Scientist: The target is a HEAT repeat-containing protein from Micromonosporaceae, or possibly one domain of it: MTEQPEDQQLWAALVAAEQERAHRRAEFYQHAKSRTGIIAQALNGSRWDQGVALEFLAVLPEDVPAVLDRLIELSLSHGWALAARQAIAPAWRTGRLGELPQKVMALLDHADEDEYRRLAELLDHIQARDVLRELVNRAKTSADPDIREVAEDFAEPNR

The starting design is a 64-residue minibinder: MTFEELVEQVAATLNPQQREIFLKHAAKLSKGMGGPGAELTPEQAALIKRFLLEAVQYDLDEAQ

Backbone model:
């Protein structure tokens, strides 16, 4: 009886909310009939919608091709870059994202140093070795010394 | 760690009813992830574990 009863109530409420969240996530996963469409809409929604959608996409690589353009865009953002990379990685490893190399290369045509670096970070995270090598090769010849620095930072030490 | 290694580690902590449900969901998720040999980062492994255990608990709740 030395504990604060109000604190125990706050704790119980927090635990109940976590259980409800877990229940609703499993329910959506198992019963949603328009899962991919809802997730795609959520990526353009509130910050809360985006976070929930990205967590699903990280374990549902079959849904990622439909939202690839949006995920690449989010991978360039400060707030969602890591979550977007984590969603892209399993879909890339399973061979579902054949268009990703050309989409990245097209973005490089107009990329500043920050975008070059963010795309390099994406490619490194997902282990797209050939695409990263091409990015590095292009960055080496840039007139922008900051972009050339990206090439130095992501160059393979042994090949 | 691989997906298979994650599944083995988690399954070892479960009772027989939980394990049966877990393995069904794990098999379905494995197919999307590139199979049992798929390499996982620690962050991915934690997310997958949480996702699968939530599915187990949901199915158990529905059985009541």

Where do they meet?

Colleague: The binder's second and third helices face a mostly helical site, which includes target residues from Ala22 to His31, Phe56 to Glu62 and Gln86 to Arg96. Every structure and outcome here is a computer prediction, not a measurement.

Scientist: Let's compare each mutant with the best design so far, the parent sequence. What does Glu54 to Ile do, in the binder's third helix?

Colleague: It is predicted to be very damaging. Glu54 rests against target Ala22 and forms a salt bridge with Arg25, while the mutant has no reliable placement. Isoleucine cannot pair with that positive charge, which probably explains the loss.

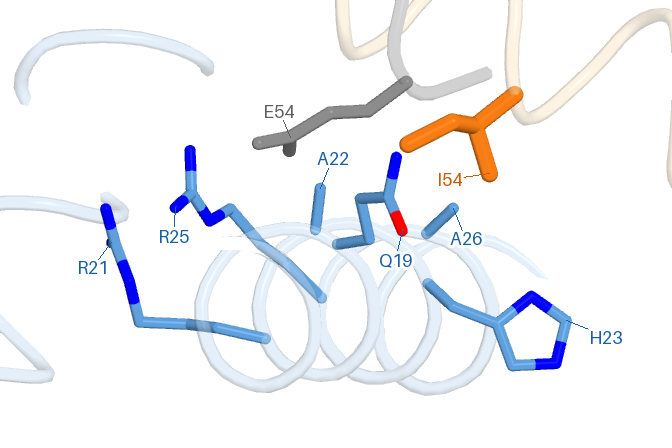
Glu54 to Ile, with the old side chain gray, the new one orange, and target residues including Ala22 and Arg25 blue. In every panel, a dashed line is a polar contact in that particular model; the discussion ignores those that don't recur across predictions.

Scientist: And Leu47 to Arg, on the same helix?

Colleague: Predicted binding is stronger, so this becomes the parent sequence. Leucine lies against target Val59, whereas arginine meets Ala58 and hydrogen-bonds to Gln86. Its long reach and polar tip seem to outweigh a lost salt bridge between binder Arg50 and target Glu55.

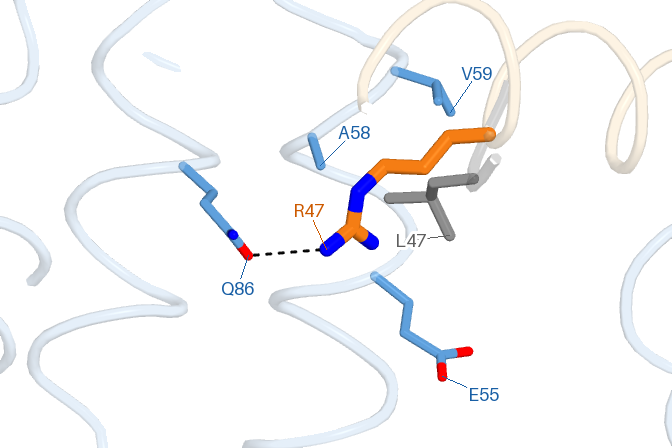
Leu47 to Arg, with target Glu55, Ala58, Val59 and Gln86.

Scientist: How about Tyr58 to Asn, further along?

Colleague: That mutant is far less likely to bind, by the model. The tyrosine nestles among target His23, Ala26, Glu27, Gln30 and His31, and hydrogen-bonds to His31. Asparagine is presumably too small to cover that surface, and no convincing complex emerges.

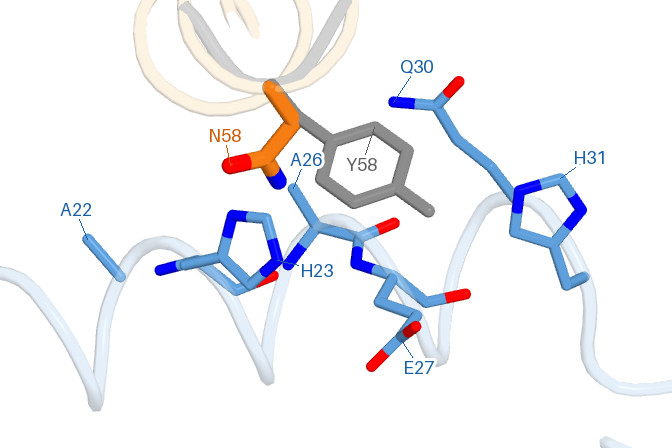
Tyr58 to Asn, overlaid on the parent's pose, with target His23, Glu27 and His31.

Scientist: What if we swap binder Arg47 to His?

Colleague: Predicted binding is much weaker. Arginine's contacts with target Ala58 and Gln86 give way to an uncertain arrangement. Histidine, shorter and mostly neutral, may offer neither arginine's reach nor leucine's nonpolar fit.

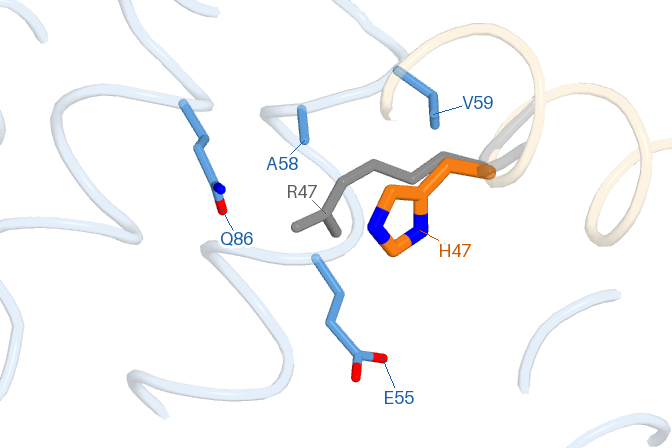
Arg47 to His, overlaid on the parent's pose, with target Ala58 and Gln86.

Scientist: In the second helix, what about Leu29 to Phe?

Colleague: It is predicted to be very harmful. Leu29 only grazes target Tyr29, Val59 and Leu60, yet with phenylalanine the model cannot place the binder with confidence. The ring may be too bulky, though such light contacts don't settle the cause.

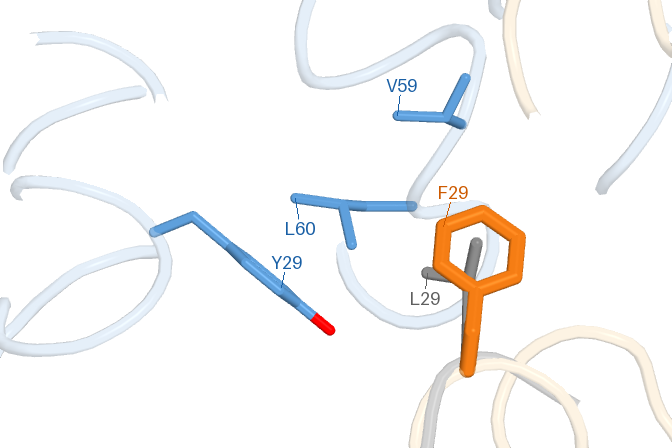
Leu29 to Phe, overlaid on the parent's pose, with target Tyr29, Val59 and Leu60.

Scientist: And Glu43 to Tyr, early in the third helix?

Colleague: It ranks far lower, with no dependable bound structure. The glutamate makes only glancing contact with target Gln86, so the contacts don't explain a drop this large.

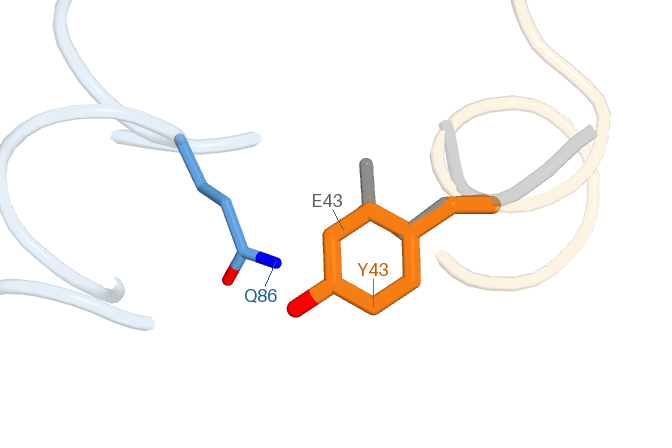
Glu43 to Tyr, overlaid on the parent's pose, with target Gln86.

Scientist: What comes of Ala55 to Leu, in that helix?

Colleague: The swap is predicted to be highly advantageous and joins the parent sequence. Alanine scarcely reaches target Ala26 and Gln30, while leucine presses against both and Tyr29, probably filling a gap with nonpolar surface. Binder Glu54 also gains a salt bridge to target Arg21, and binder His25 loses contact with Gln30.

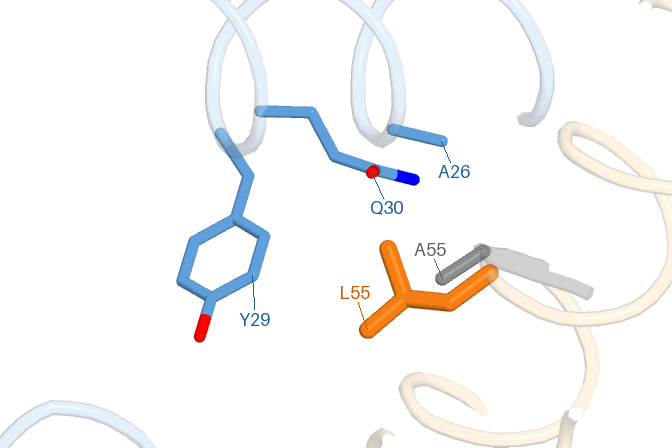
Ala55 to Leu, with target Ala26, Tyr29 and Gln30.

Scientist: How does Leu40 to Trp fare, in the loop before that helix?

Colleague: It ranks lower. Leucine just brushes target Arg93. Tryptophan lies against target Pro90 and Thr94, and binder Gln44 also settles on Pro90. But binder Met33 loses target Val59, and binder Arg47 loses Ala58, so the large ring may cost more elsewhere than it gains locally.

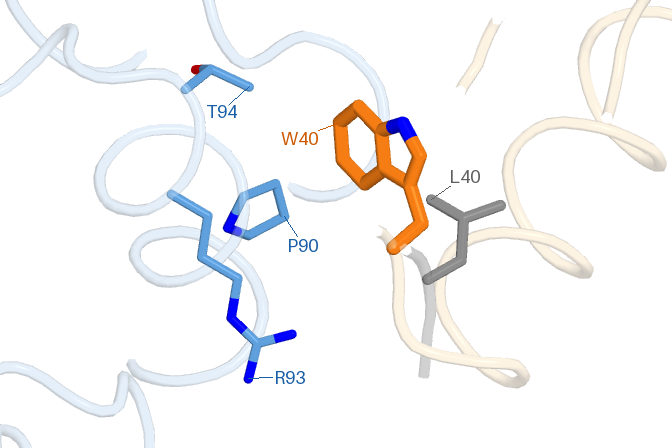
Leu40 to Trp, with target Pro90, Arg93 and Thr94.

Scientist: What about binder Tyr58 to Gln?

Colleague: Predicted binding is far weaker, and the model finds no trustworthy pose. Though longer than asparagine, glutamine also lacks the broad ring that spreads from target His23 to His31. Being able to hydrogen-bond is apparently not enough here.

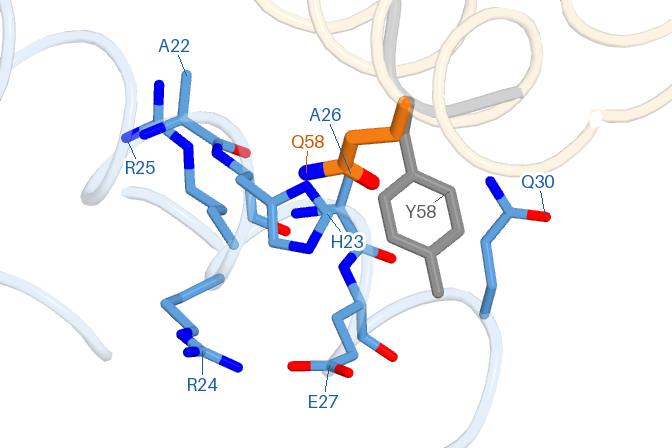
Tyr58 to Gln, overlaid on the parent's pose, with target His23, Ala26, Glu27 and Gln30.

Scientist: And Gln44 to Glu, in the third helix?

Colleague: This one is predicted to be helpful and is carried forward. Glutamine skims target Pro90 and Arg93, whereas glutamate sits on Pro90 and forms a salt bridge with Arg93. Their shapes are similar, so charge is the likely reason. Binder Arg47 also gains packing against target Gln86, while binder Glu54 loses its bridge to Arg21 and binder Leu55 its contact with Gln30.

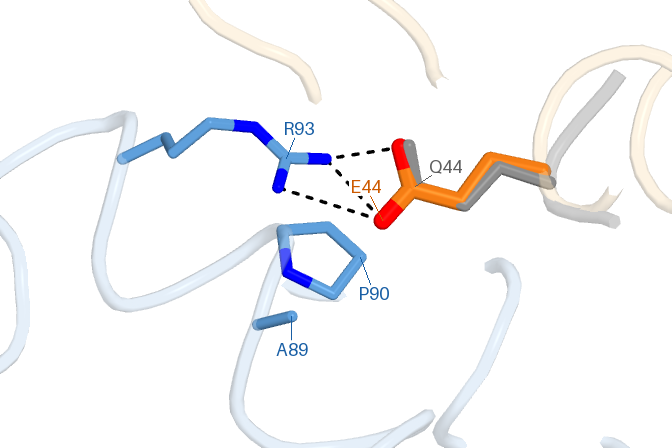
Gln44 to Glu, with target Ala89, Pro90 and Arg93.

Scientist: What happens with Glu44 to Lys?

Colleague: The mutant ranks much lower. Lysine hydrogen-bonds to the target backbone at Ala58 and Gln86, but gives up Pro90 and the Arg93 bridge, and binder Arg47 stops packing against Gln86. A positive charge probably suits the neighborhood of Arg93 poorly.

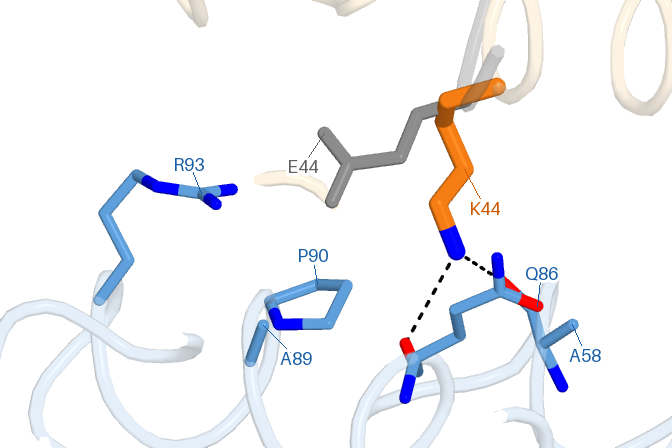
Glu44 to Lys, with target Ala58, Gln86, Pro90 and Arg93.

Scientist: How about Met33 to Phe, in the second helix?

Colleague: By the model, it is more likely to bind, and it becomes the parent sequence. Phenylalanine keeps methionine's contacts with target Val59 and Pro61 and adds Pro90. A flat aromatic face plausibly fits well against those nonpolar proline rings.

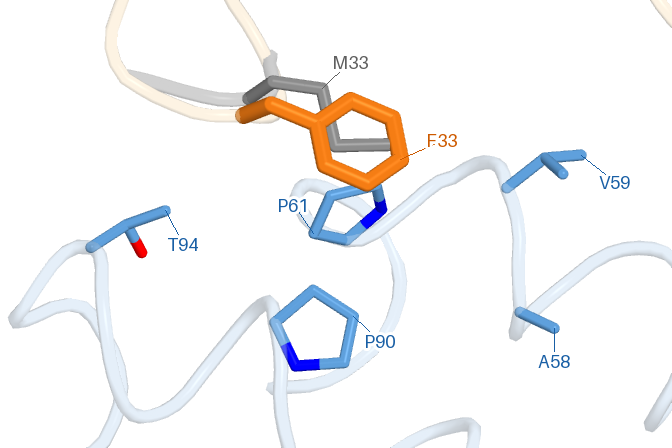
Met33 to Phe, with target Val59, Pro61 and Pro90.

Scientist: And binder Leu29 to Asp?

Colleague: That is predicted to be severely damaging. Aspartate gains a hydrogen bond to target Tyr29, but binder Tyr58 loses its packing against target His31. Placing a charge near target Val59 and Leu60 may be costly. Taken with phenylalanine, this suggests the position needs a moderately sized nonpolar residue.

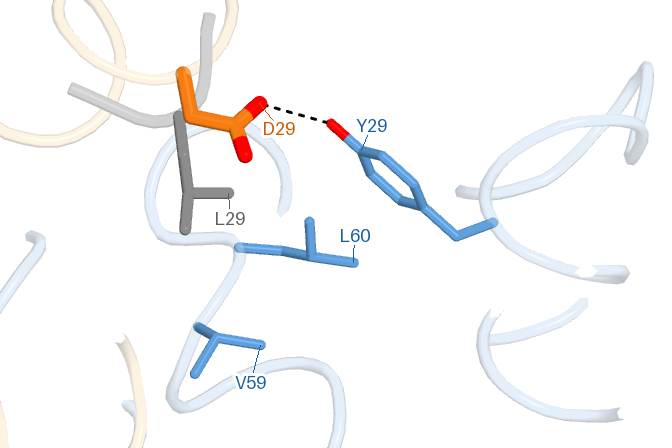
Leu29 to Asp, with target Tyr29, Val59 and Leu60.

Scientist: What does binder Phe33 to Gln do?

Colleague: It weakens predicted binding. Glutamine still touches target Pro61 and hydrogen-bonds to the backbone of Val59, but the packing against Val59 and Pro90 goes. Nonpolar coverage seems worth more than that bond.

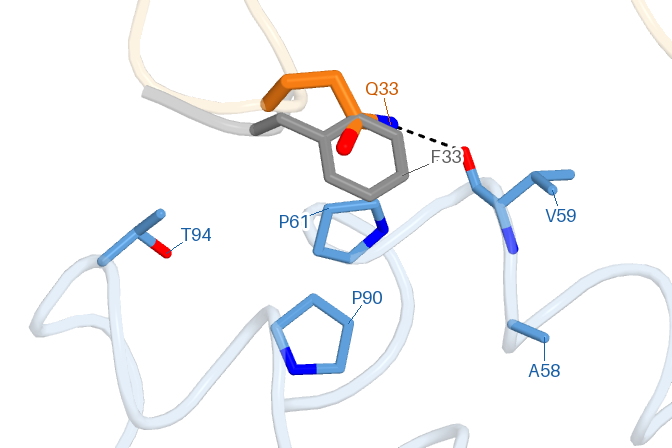
Phe33 to Gln, with target Val59, Pro61 and Pro90.

Scientist: And Glu44 to Lys, now that the parent sequence has Phe33?

Colleague: It is predicted to be harmful, though by a smaller margin than before. Lysine again trades the bridge to target Arg93 for backbone hydrogen bonds at Ala58 and Gln86, and binder Arg47 loses its packing against Gln86. Both backgrounds point to a preference for negative charge.

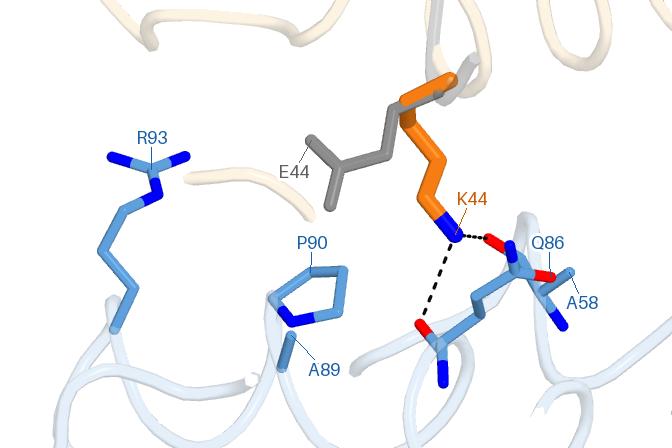
Glu44 to Lys, with target Ala58, Gln86 and Arg93.

Scientist: What about Gly32 to Glu, in the second helix?

Colleague: It ranks lower. The backbone hydrogen bond to target Arg96 survives, and glutamate adds contacts with Leu60, Pro61 and Glu62, plus a hydrogen bond to Glu62's backbone. However, its charge lands near that of Glu62, and repulsion may outweigh the gains.

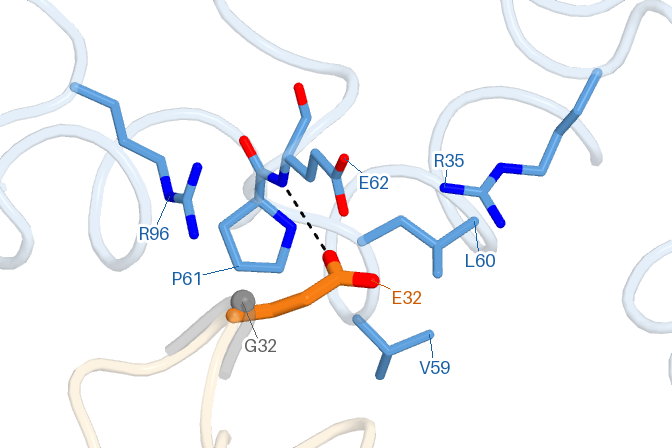
Gly32 to Glu, with target Leu60, Pro61, Glu62 and Arg96.

Scientist: Which design ranks highest overall?

Colleague: The one combining Leu47 to Arg, Ala55 to Leu, Gln44 to Glu and Met33 to Phe. It ranks far above the start, and its interface is predicted with confidence.

Its sequence is: MTFEELVEQVAATLNPQQREIFLKHAAKLSKGFGGPGAELTPEEAARIKRFLLELVQYDLDEAQ

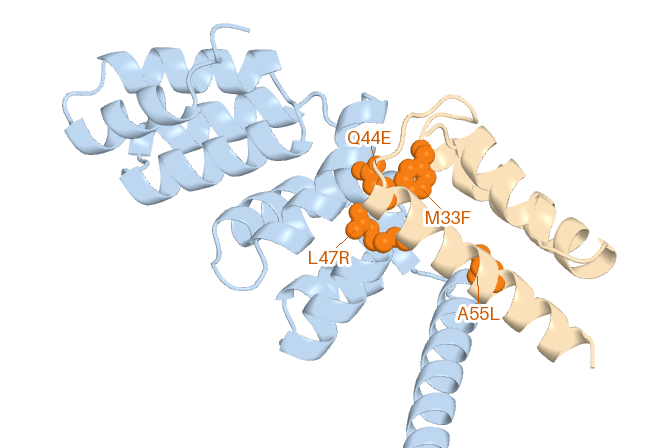
The final complex, with the target pale blue, the binder pale orange, and side chains that differ from the start as orange spheres.

Scientist: So what does this target want from a binder?

Colleague: The predictions favor aromatic and nonpolar packing: binder Tyr58 between target His23 and His31, Leu55 against Ala26 and Tyr29, and Phe33 against Val59, Pro61 and Pro90. Binder Phe51 also covers target Tyr29, Phe56 and Val59, though no swap tests it. Around these, they favor acidic side chains at binder positions 44 and 54, facing target Arg93 and Arg25, and a long arginine at 47 reaching target Gln86.

They also favor keeping binder Leu29, Leu40 and Glu43, however light their contacts. They argue against amides at 33 or 58, histidine at 47, isoleucine at 54, positive charge at 44 and negative charge at 32. In these models, an extra hydrogen bond does not make up for a misplaced charge or a lost aromatic ring.